# Tuning a nanobody against a bacterial DUF192 protein

The target is a bacterial DUF192 domain-containing protein.

Target sequence: MNVAGIELEIELATTPEEHILGLMYRDRLGDNEGMLFVFPKEKHLSFWMKDTRIPLSIAFINADGRIVQIESMKPYSLDTHVSREKAKYALEMNDGWFKTHKVKEDDMVKIPLTSDDKKMTGNAR

Starting nanobody, numbered sequentially along the chain: QVQLVESGGGLVQPGRSLRLSCAASGYILSLGVVAWYRQAPGKQRELVASIDPGDDTDYADSVKGRFTISRDNGKNTVYLQMNSLKPEDTAVYYCNVIQSSYWGQGTQVTVSS

A model of the two together, with the target as the first chain:
Amino acid sequence: MNVAGIELEIELATTPEEHILGLMYRDRLGDNEGMLFVFPKEKHLSFWMKDTRIPLSIAFINADGRIVQIESMKPYSLDTHVSREKAKYALEMNDGWFKTHKVKEDDMVKIPLTSDDKKMTGNAR
Amino acid sequence: QVQLVESGGGLVQPGRSLRLSCAASGYILSLGVVAWYRQAPGKQRELVASIDPGDDTDYADSVKGRFTISRDNGKNTVYLQMNSLKPEDTAVYYCNVIQSSYWGQGTQVTVSS
């Protein structure tokens, strides 16, 4: 995934269990490492930092790839961050990453395609 | 398909109680962190209470001692018991699985004389 001309090493969170776990219990995140949360439909998203040790910034992204909101999130905080507009994706990076790389609200990003959109799960007989 | 359905809202006088319910289908609520949010007109949604899979609970300072969140795993339902209601508790109340897109449609609570 490329953002602001930088190739990121992104973990995908595509299942409900992955969404809930997020980056909890992680001790560190590399400078250009992050997590992209992929949801099945555009909706308001809610995130928090319970059991999350790493300071993070989050970008809420709509289905068109437009960043609708960026927030900083404090470790261990139970304050919630709810997207003001509907979003389909959320990208978590180390706190300050978007500011350092001059990534702002209304910027467009390219979202990698998920295999879920292209695969049918077959039943074995 | 995951659906969350809130119920139990209504119009009540200050000092009275209400019990909200959040029933789920397509998702087992005991696997996630389930939260109640509220949104008053012209304001952002705010966290009211949460319950995790281990039954640890957390509350906003404004509701501590008055509200209690609980879970009935046999009914796949999470509750919010709201005691000593105040006019400032007036809002639409939503349940949500934290870090998900799973929201209910909301239930209106109005506290007025």

All structures and binding effects described here are predictions; none has been measured.

## 1. G32F/D52W

G32F/D52W makes predicted binding weaker than in the starting design, our first reference. There, Asp52 in CDR2 forms a salt bridge with target Lys50, while Gly32 in CDR1 grazes target Ile20. Tryptophan cannot supply that charge pairing, and both mutations add bulk. Either could hurt, but the variant has no reliable pose to inspect.

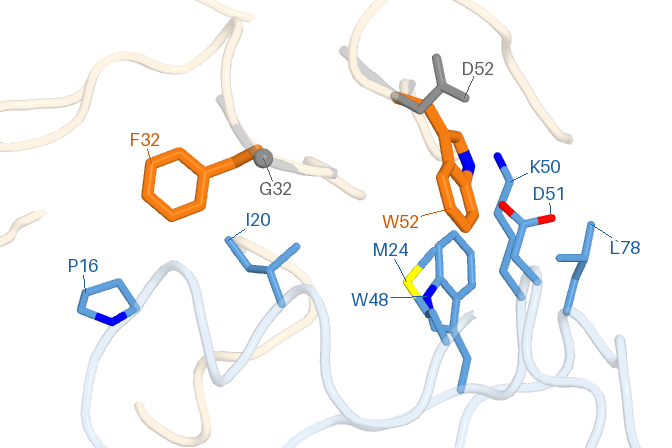
D52W and G32F overlaid on the earlier design's pose near target Ile20, Trp48 and Lys50, with old side chains gray, new ones orange and target residues blue. These views use one predicted model apiece and draw its polar contacts as dashes; the description keeps to bonds found in a majority of the models.

## 2. D58Y/I98W

With D58Y/I98W, predicted binding deteriorates sharply versus the reference. The binder's Asp58 rests against target Leu78, and Ile98 in CDR3 lies against target Trp48. Large aromatic rings may not fit where these smaller side chains sit, although the new complex is too uncertain to show a clash.

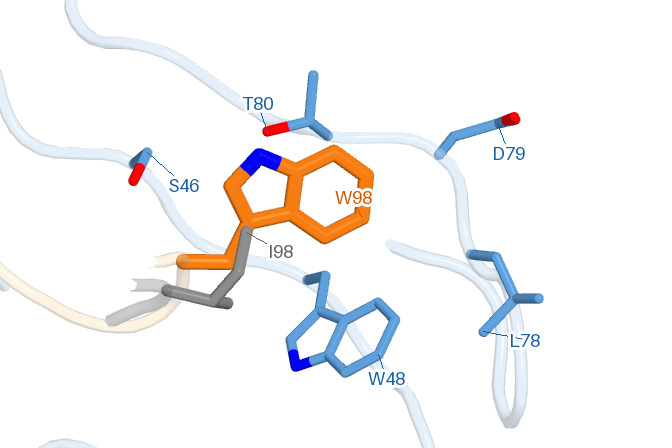
I98W with target Ser46, Trp48 and Thr80.

## 3. D52E/Q99K

The D52E/Q99K variant's modelled grip is looser than before. Binder Gln99 hydrogen-bonds to the backbone of target His19 and Ile20, pairs backbone to backbone with Ser46, and leans on Phe47 and Trp48. Lysine replaces its neutral amide with a charge, while Glu52 lengthens the acid facing target Lys50. Without a dependable pose, both remain suspects.

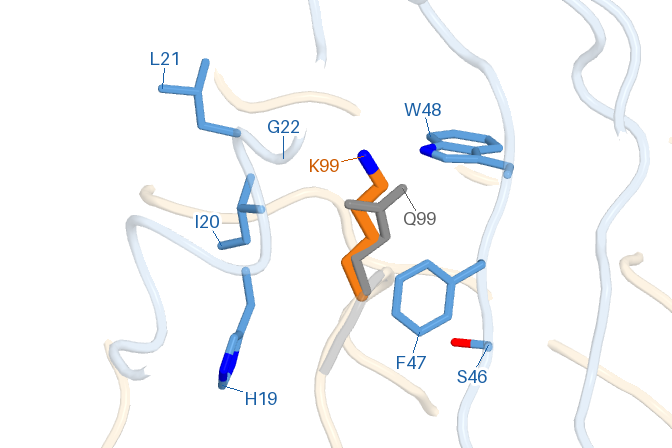
Q99K among target His19, Ile20, Phe47 and Trp48.

## 4. Y27W/Q99E

Y27W/Q99E makes computed binding much weaker. Binder Tyr27 only brushes target Pro16 and Ile20, so the well-connected Gln99 is the likelier source. Glutamate has nearly glutamine's shape but cannot donate a side-chain hydrogen bond to a backbone carbonyl. That is an inference from chemistry, since the variant's placement is unresolved.

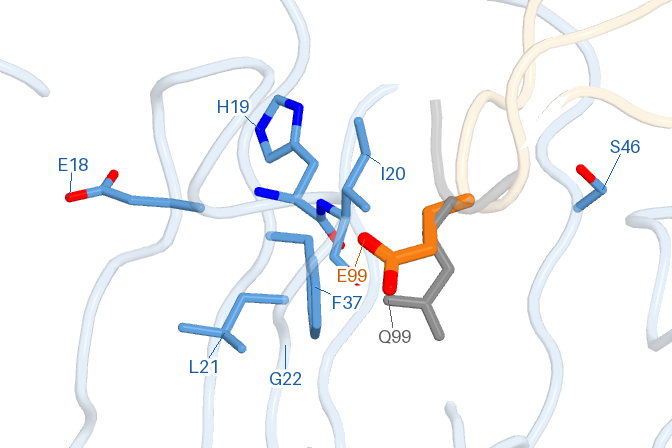
Q99E overlaid on the earlier design's pose, near target His19, Ile20 and Ser46.

## 5. V33T/S50N

With V33T/S50N, predicted binding holds about steady versus the reference. Both binder positions touch target Trp48 before and after, and binder Trp103 picks up a contact with target Val82. This side of Trp48 seems to tolerate modest polar neighbors. With no clear gain, the starting design remains the reference.

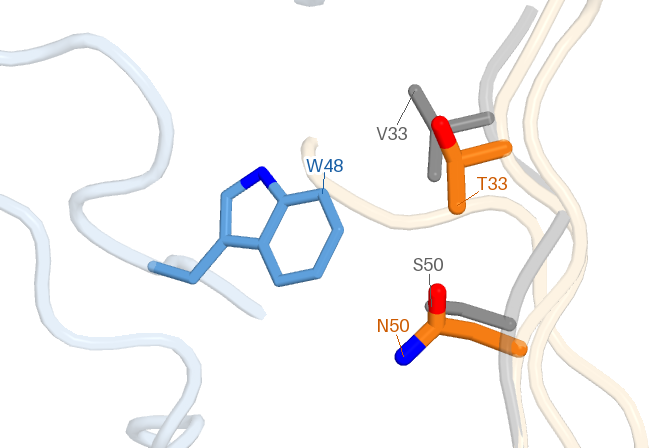
V33T and S50N beside target Trp48.

## 6. V97T/Q99F

The V97T/Q99F variant's grip is predicted to be far looser than before, and no trustworthy complex emerges. Binder Val97 has only glancing contact with target Ile20 and Ser46. Phenylalanine at 99 might look suited to the target's Phe47 and Trp48, but it gives up the amide's hydrogen bonds, which probably matter more.

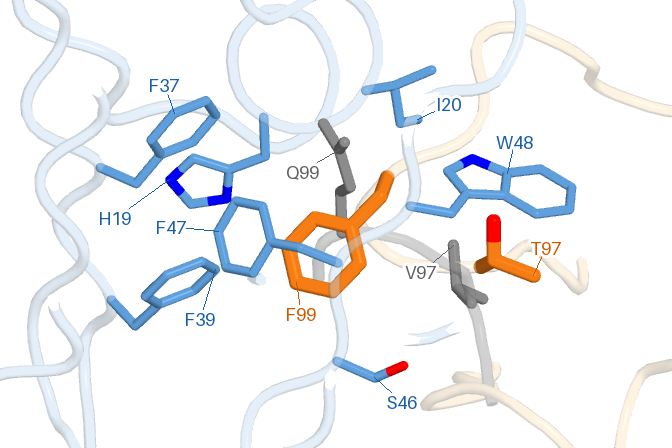
Q99F and V97T near target His19, Ile20, Phe47 and Trp48.

## 7. S50A/I98L

S50A/I98L makes modelled binding much weaker, conservative as it looks. Binder Ser50 and Ile98 both sit against target Trp48. Alanine drops a hydroxyl and leucine moves a branch point, so the fit around that ring may depend on exact shape. The new contacts cannot be read with confidence, leaving the size of the loss unexplained.

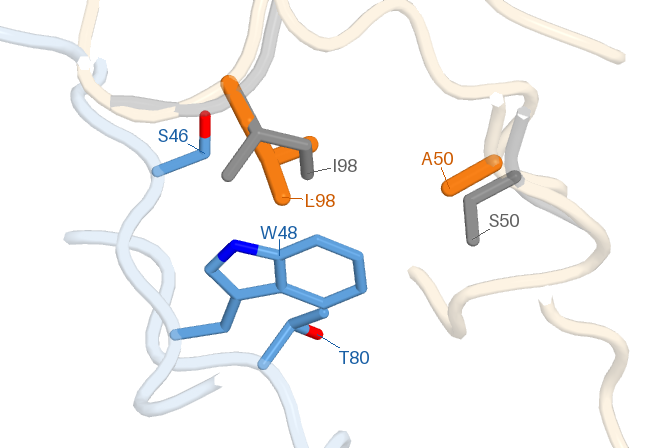
I98L and S50A with target Ser46, Trp48 and Thr80.

## 8. S101V/Y102G

With S101V/Y102G, computed binding deteriorates versus the reference. In CDR3, Ser101 nestles against target Phe39 and Lys43, and Tyr102 meets target Pro16. Valine may crowd the first site, while glycine removes the ring from the second and may loosen the loop. The pose is too doubtful to separate these ideas.

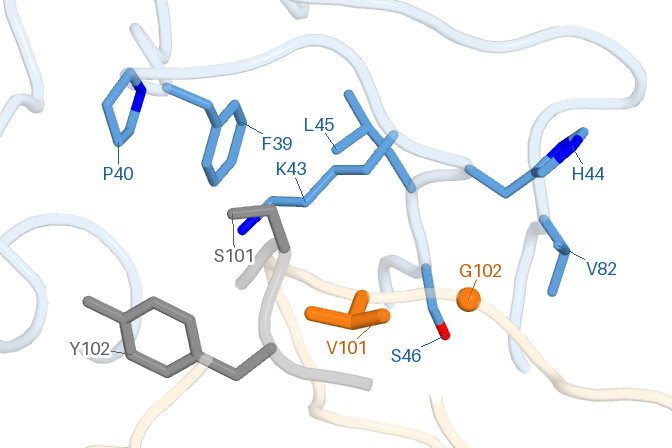
S101V and Y102G with target Phe39, Pro40 and Lys43.

## 9. I98P/S101R

The I98P/S101R variant's expected grip is much looser than before, with no settled binding mode. Proline constrains the CDR3 backbone right beside Gln99 and replaces the isoleucine that meets target Trp48. Arginine brings a long, positive side chain toward target Lys43. Both are plausible liabilities.

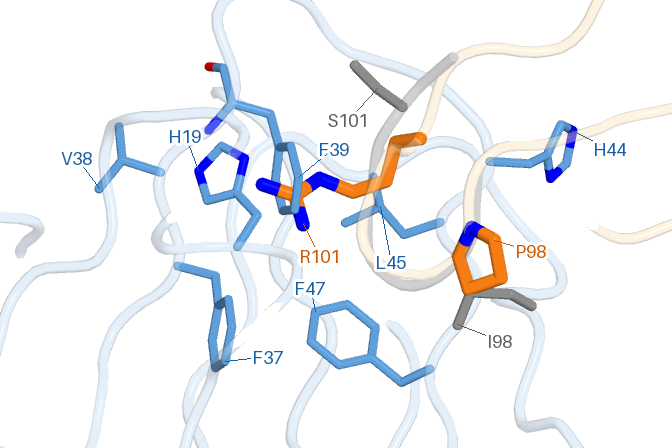
S101R and I98P overlaid on the earlier design's pose, near target Phe39, His44 and Phe47.

## 10. V33A/S100T

V33A/S100T makes predicted binding stronger. Binder Ala33 keeps valine's contact with target Trp48. Ser100 only skims target Phe39 and the His44 to Ser46 stretch, whereas Thr100 settles against target Ile20, perhaps because its extra methyl suits that nonpolar side chain. The binder's framework Gln44 also gains a contact with target Arg84. The mutations' separate shares are unknown, and both enter the new reference.

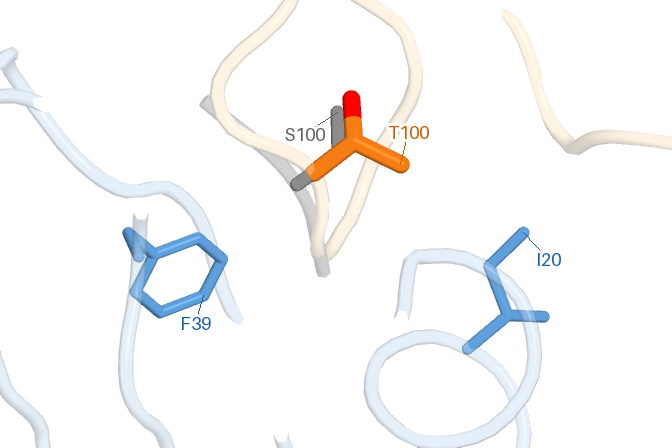
S100T with target Ile20 and Phe39.

## 11. I98F/Y102F

With I98F/Y102F, modelled binding deteriorates steeply versus the new reference, and the docking becomes unreliable. Binder Phe102 retains a ring like the one that touches target Pro16, losing only a hydroxyl. The bigger change is at 98, where phenylalanine may fail to reproduce isoleucine's fit against target Trp48.

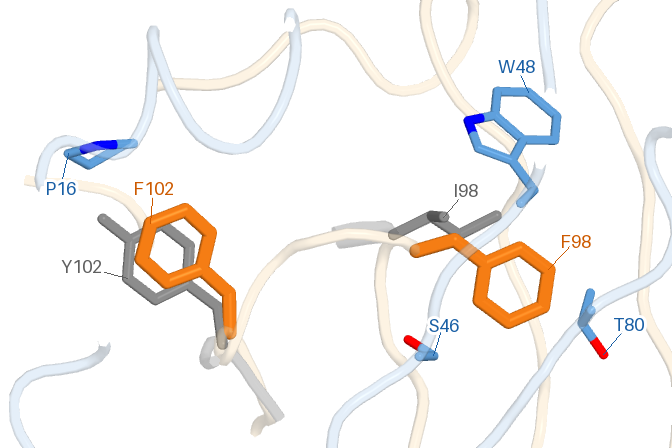
I98F and Y102F with target Pro16, Ser46 and Trp48.

## 12. Y27M/S101W

The Y27M/S101W variant's computed grip is far looser than before. In the reference, binder Tyr27 hardly reaches target Ile20, while Ser101 lies against target Lys43. Tryptophan is probably too large for the space beside that target loop, though there is no credible pose to confirm it or to clear Met27.

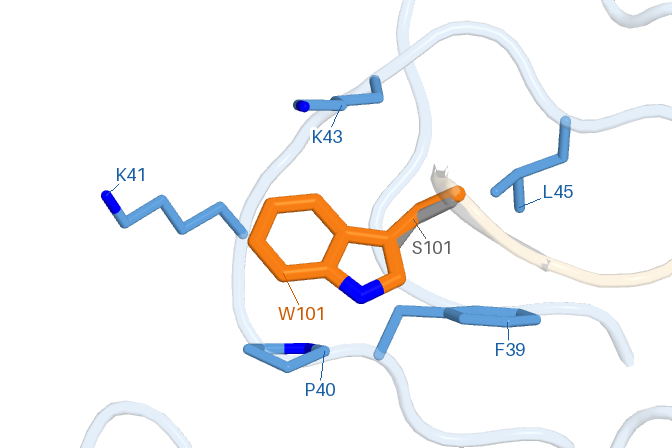
S101W beside target Phe39, Pro40 and Lys43.

## 13. T100I/Y102H

T100I/Y102H makes predicted binding much weaker. Binder Thr100 and Tyr102 contact Ile20 and Pro16, respectively, in a helical part of the target. Isoleucine trades a hydroxyl for more hydrocarbon, and histidine offers a smaller, more polar ring. The variant cannot be placed reliably, and the old contacts alone do not explain so large a drop.

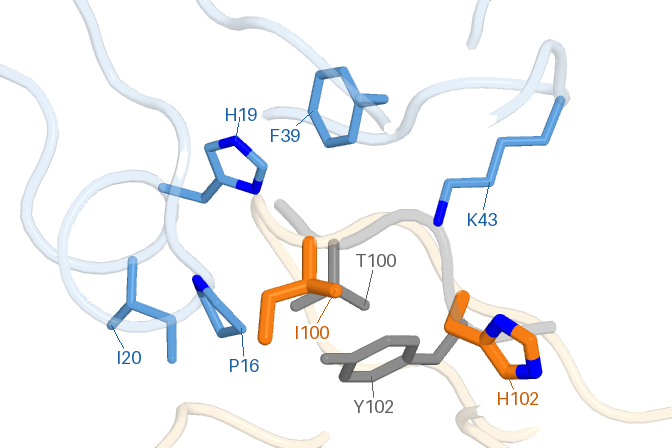
T100I and Y102H near target Pro16, His19 and Ile20.

## 14. D52R/S101R

With D52R/S101R, expected binding deteriorates badly versus the reference. Binder Asp52 pairs with target Lys50, and Ser101 touches target Lys43. The mutations remove the salt bridge and introduce a bulky positive group at each lysine-facing position. Repulsion and crowding are reasonable guesses, although the resulting geometry is uncertain.

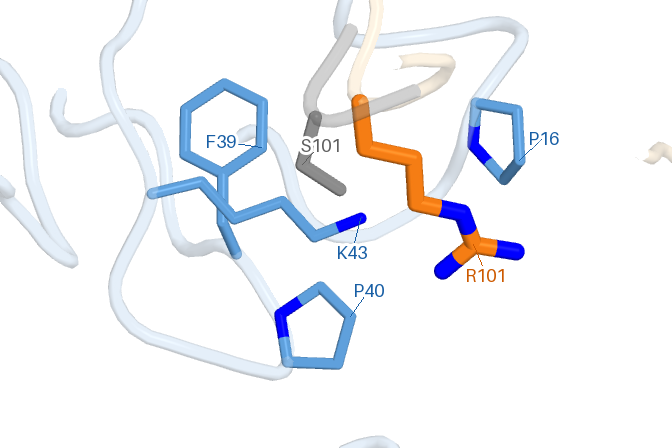
S101R with target Phe39, Pro40 and Lys43.

## 15. I98T/S101L

The I98T/S101L variant's modelled grip is much looser than before, without a convincing bound arrangement. Binder Thr98 keeps isoleucine's branching but has less nonpolar surface to offer target Trp48. Leu101 adds bulk near target Lys43. The pair may remove hydrocarbon where it is useful and add it where there is no room.

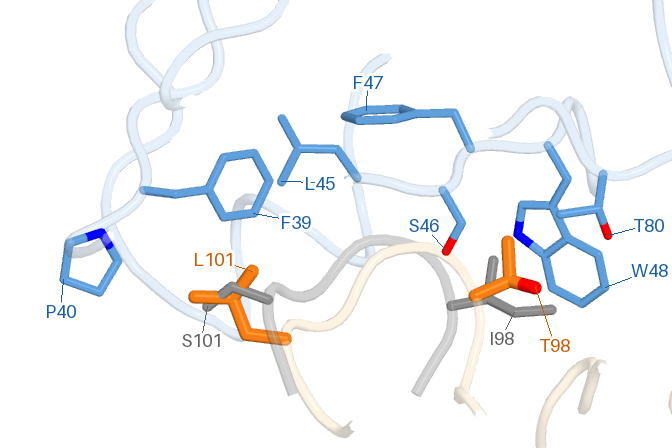
I98T and S101L with target Phe39, Leu45 and Trp48.

## 16. Q99V/S101E

Q99V/S101E makes computed binding far weaker and leaves the pose in doubt. In this reference, binder Gln99 hydrogen-bonds to the backbone of target His19 and Trp48, which valine's side chain cannot do. Glu101 could in principle pair with target Lys43, but any such benefit fails to rescue the combination.

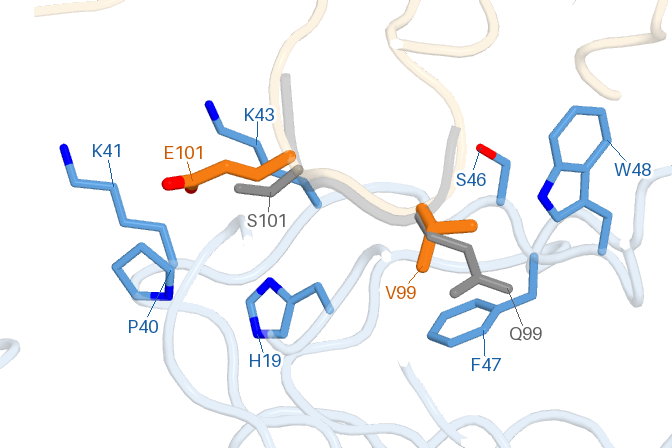
Q99V and S101E with target His19, Lys43 and Trp48.

## 17. D56L/S101G

With D56L/S101G, predicted binding improves greatly over the reference. Asp56 in CDR2 has no lasting target contact, but Leu56 reaches target Leu78, making a hydrophobic pair. Gly101 gives up serine's packing against target Lys43 and only grazes that loop.

The surroundings shift too. Binder Ile98 gains contact with target Phe47 and binder Trp103 with target Val82, while Gln99 and Tyr102 lose their packing against target Trp48 and Pro16, respectively. Glycine may let CDR3 settle differently, consistent with the losses in every variant with a larger residue at 101, but Leu56 could equally drive the gain. Both mutations join the reference.

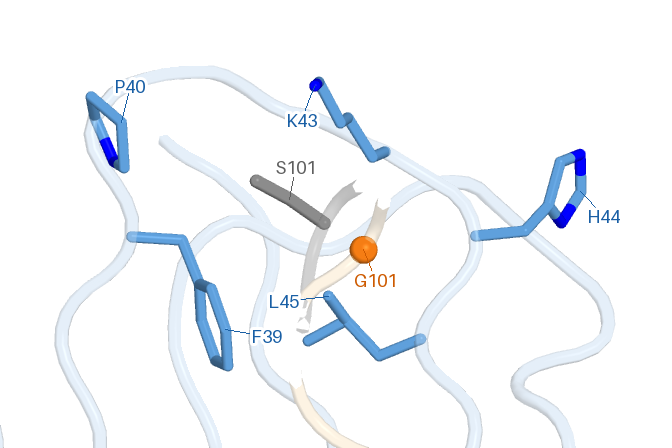
S101G beside target Phe39, Lys43, His44 and Leu45.

## 18. L31R/D58N

The L31R/D58N variant's predicted grip is tighter than before. Binder Asp58 touches target Leu78 but sits near another negative charge, target Asp79. Asn58 removes that likely repulsion, keeps the packing and adds a hydrogen bond to the Leu78 backbone. Binder residue 31 only brushes target Ile20 either way, so the contacts point to D58N, though it is never tested alone. Both mutations are kept.

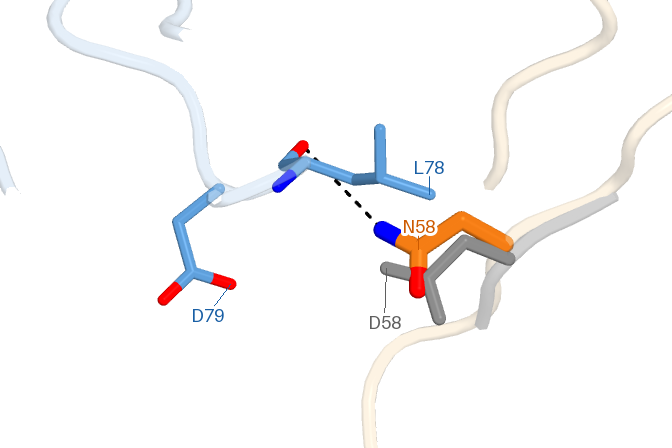
D58N with target Leu78 and Asp79.

## What this target wants from a binder

The best design by predicted binding is V33A/S100T/D56L/S101G/L31R/D58N, far ahead of the start and with a confidently modelled interface.

Final sequence: QVQLVESGGGLVQPGRSLRLSCAASGYILSRGAVAWYRQAPGKQRELVASIDPGDLTNYADSVKGRFTISRDNGKNTVYLQMNSLKPEDTAVYYCNVIQTGYWGQGTQVTVSS

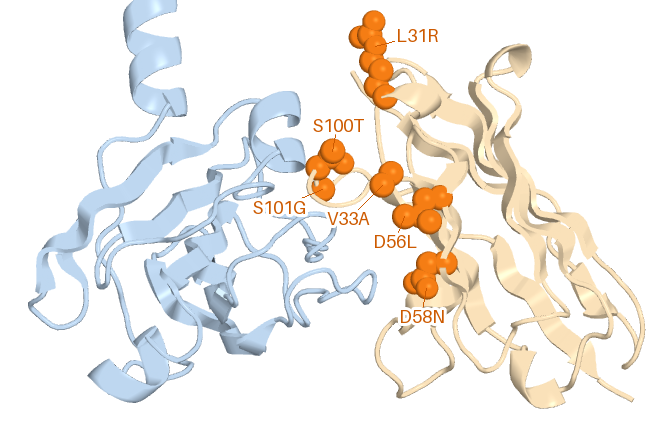
The whole final complex, with the target pale blue, the binder pale orange and side chains that differ from the start as orange spheres.

Because the mutations come in pairs, preferences at single positions are inferences. In CDR3, the predictions favor Ile98 against target Trp48, followed by Gln99, whose neutral amide can bond to the target's backbone while its own backbone pairs with target Ser46. Every variant that replaces either is predicted to bind worse. They also favor threonine at 100, against target Ile20, and very little bulk at 101.

In the other loops, the predictions favor a small residue at 33 beside target Trp48 and aspartate at 52 opposite target Lys50. Around target Leu78, a hydrophobic Leu56 and a compact, neutral Asn58 appear preferable to the original aspartates.

Several binder residues that are never mutated complete the modelled interface. Tyr37 and Leu47 meet target Thr80, Gln44 touches target Arg84, Asn96 hydrogen-bonds to target Ser46, and Trp103 lies against target His44 and Val82.

The predictions argue against new bulky aromatics in the binding loops, like charges facing target Lys43, Lys50 or Asp79, and probably replacing binder Tyr102. They favor preserving the Ile98 and Gln99 core and making modest adjustments of size and charge around it.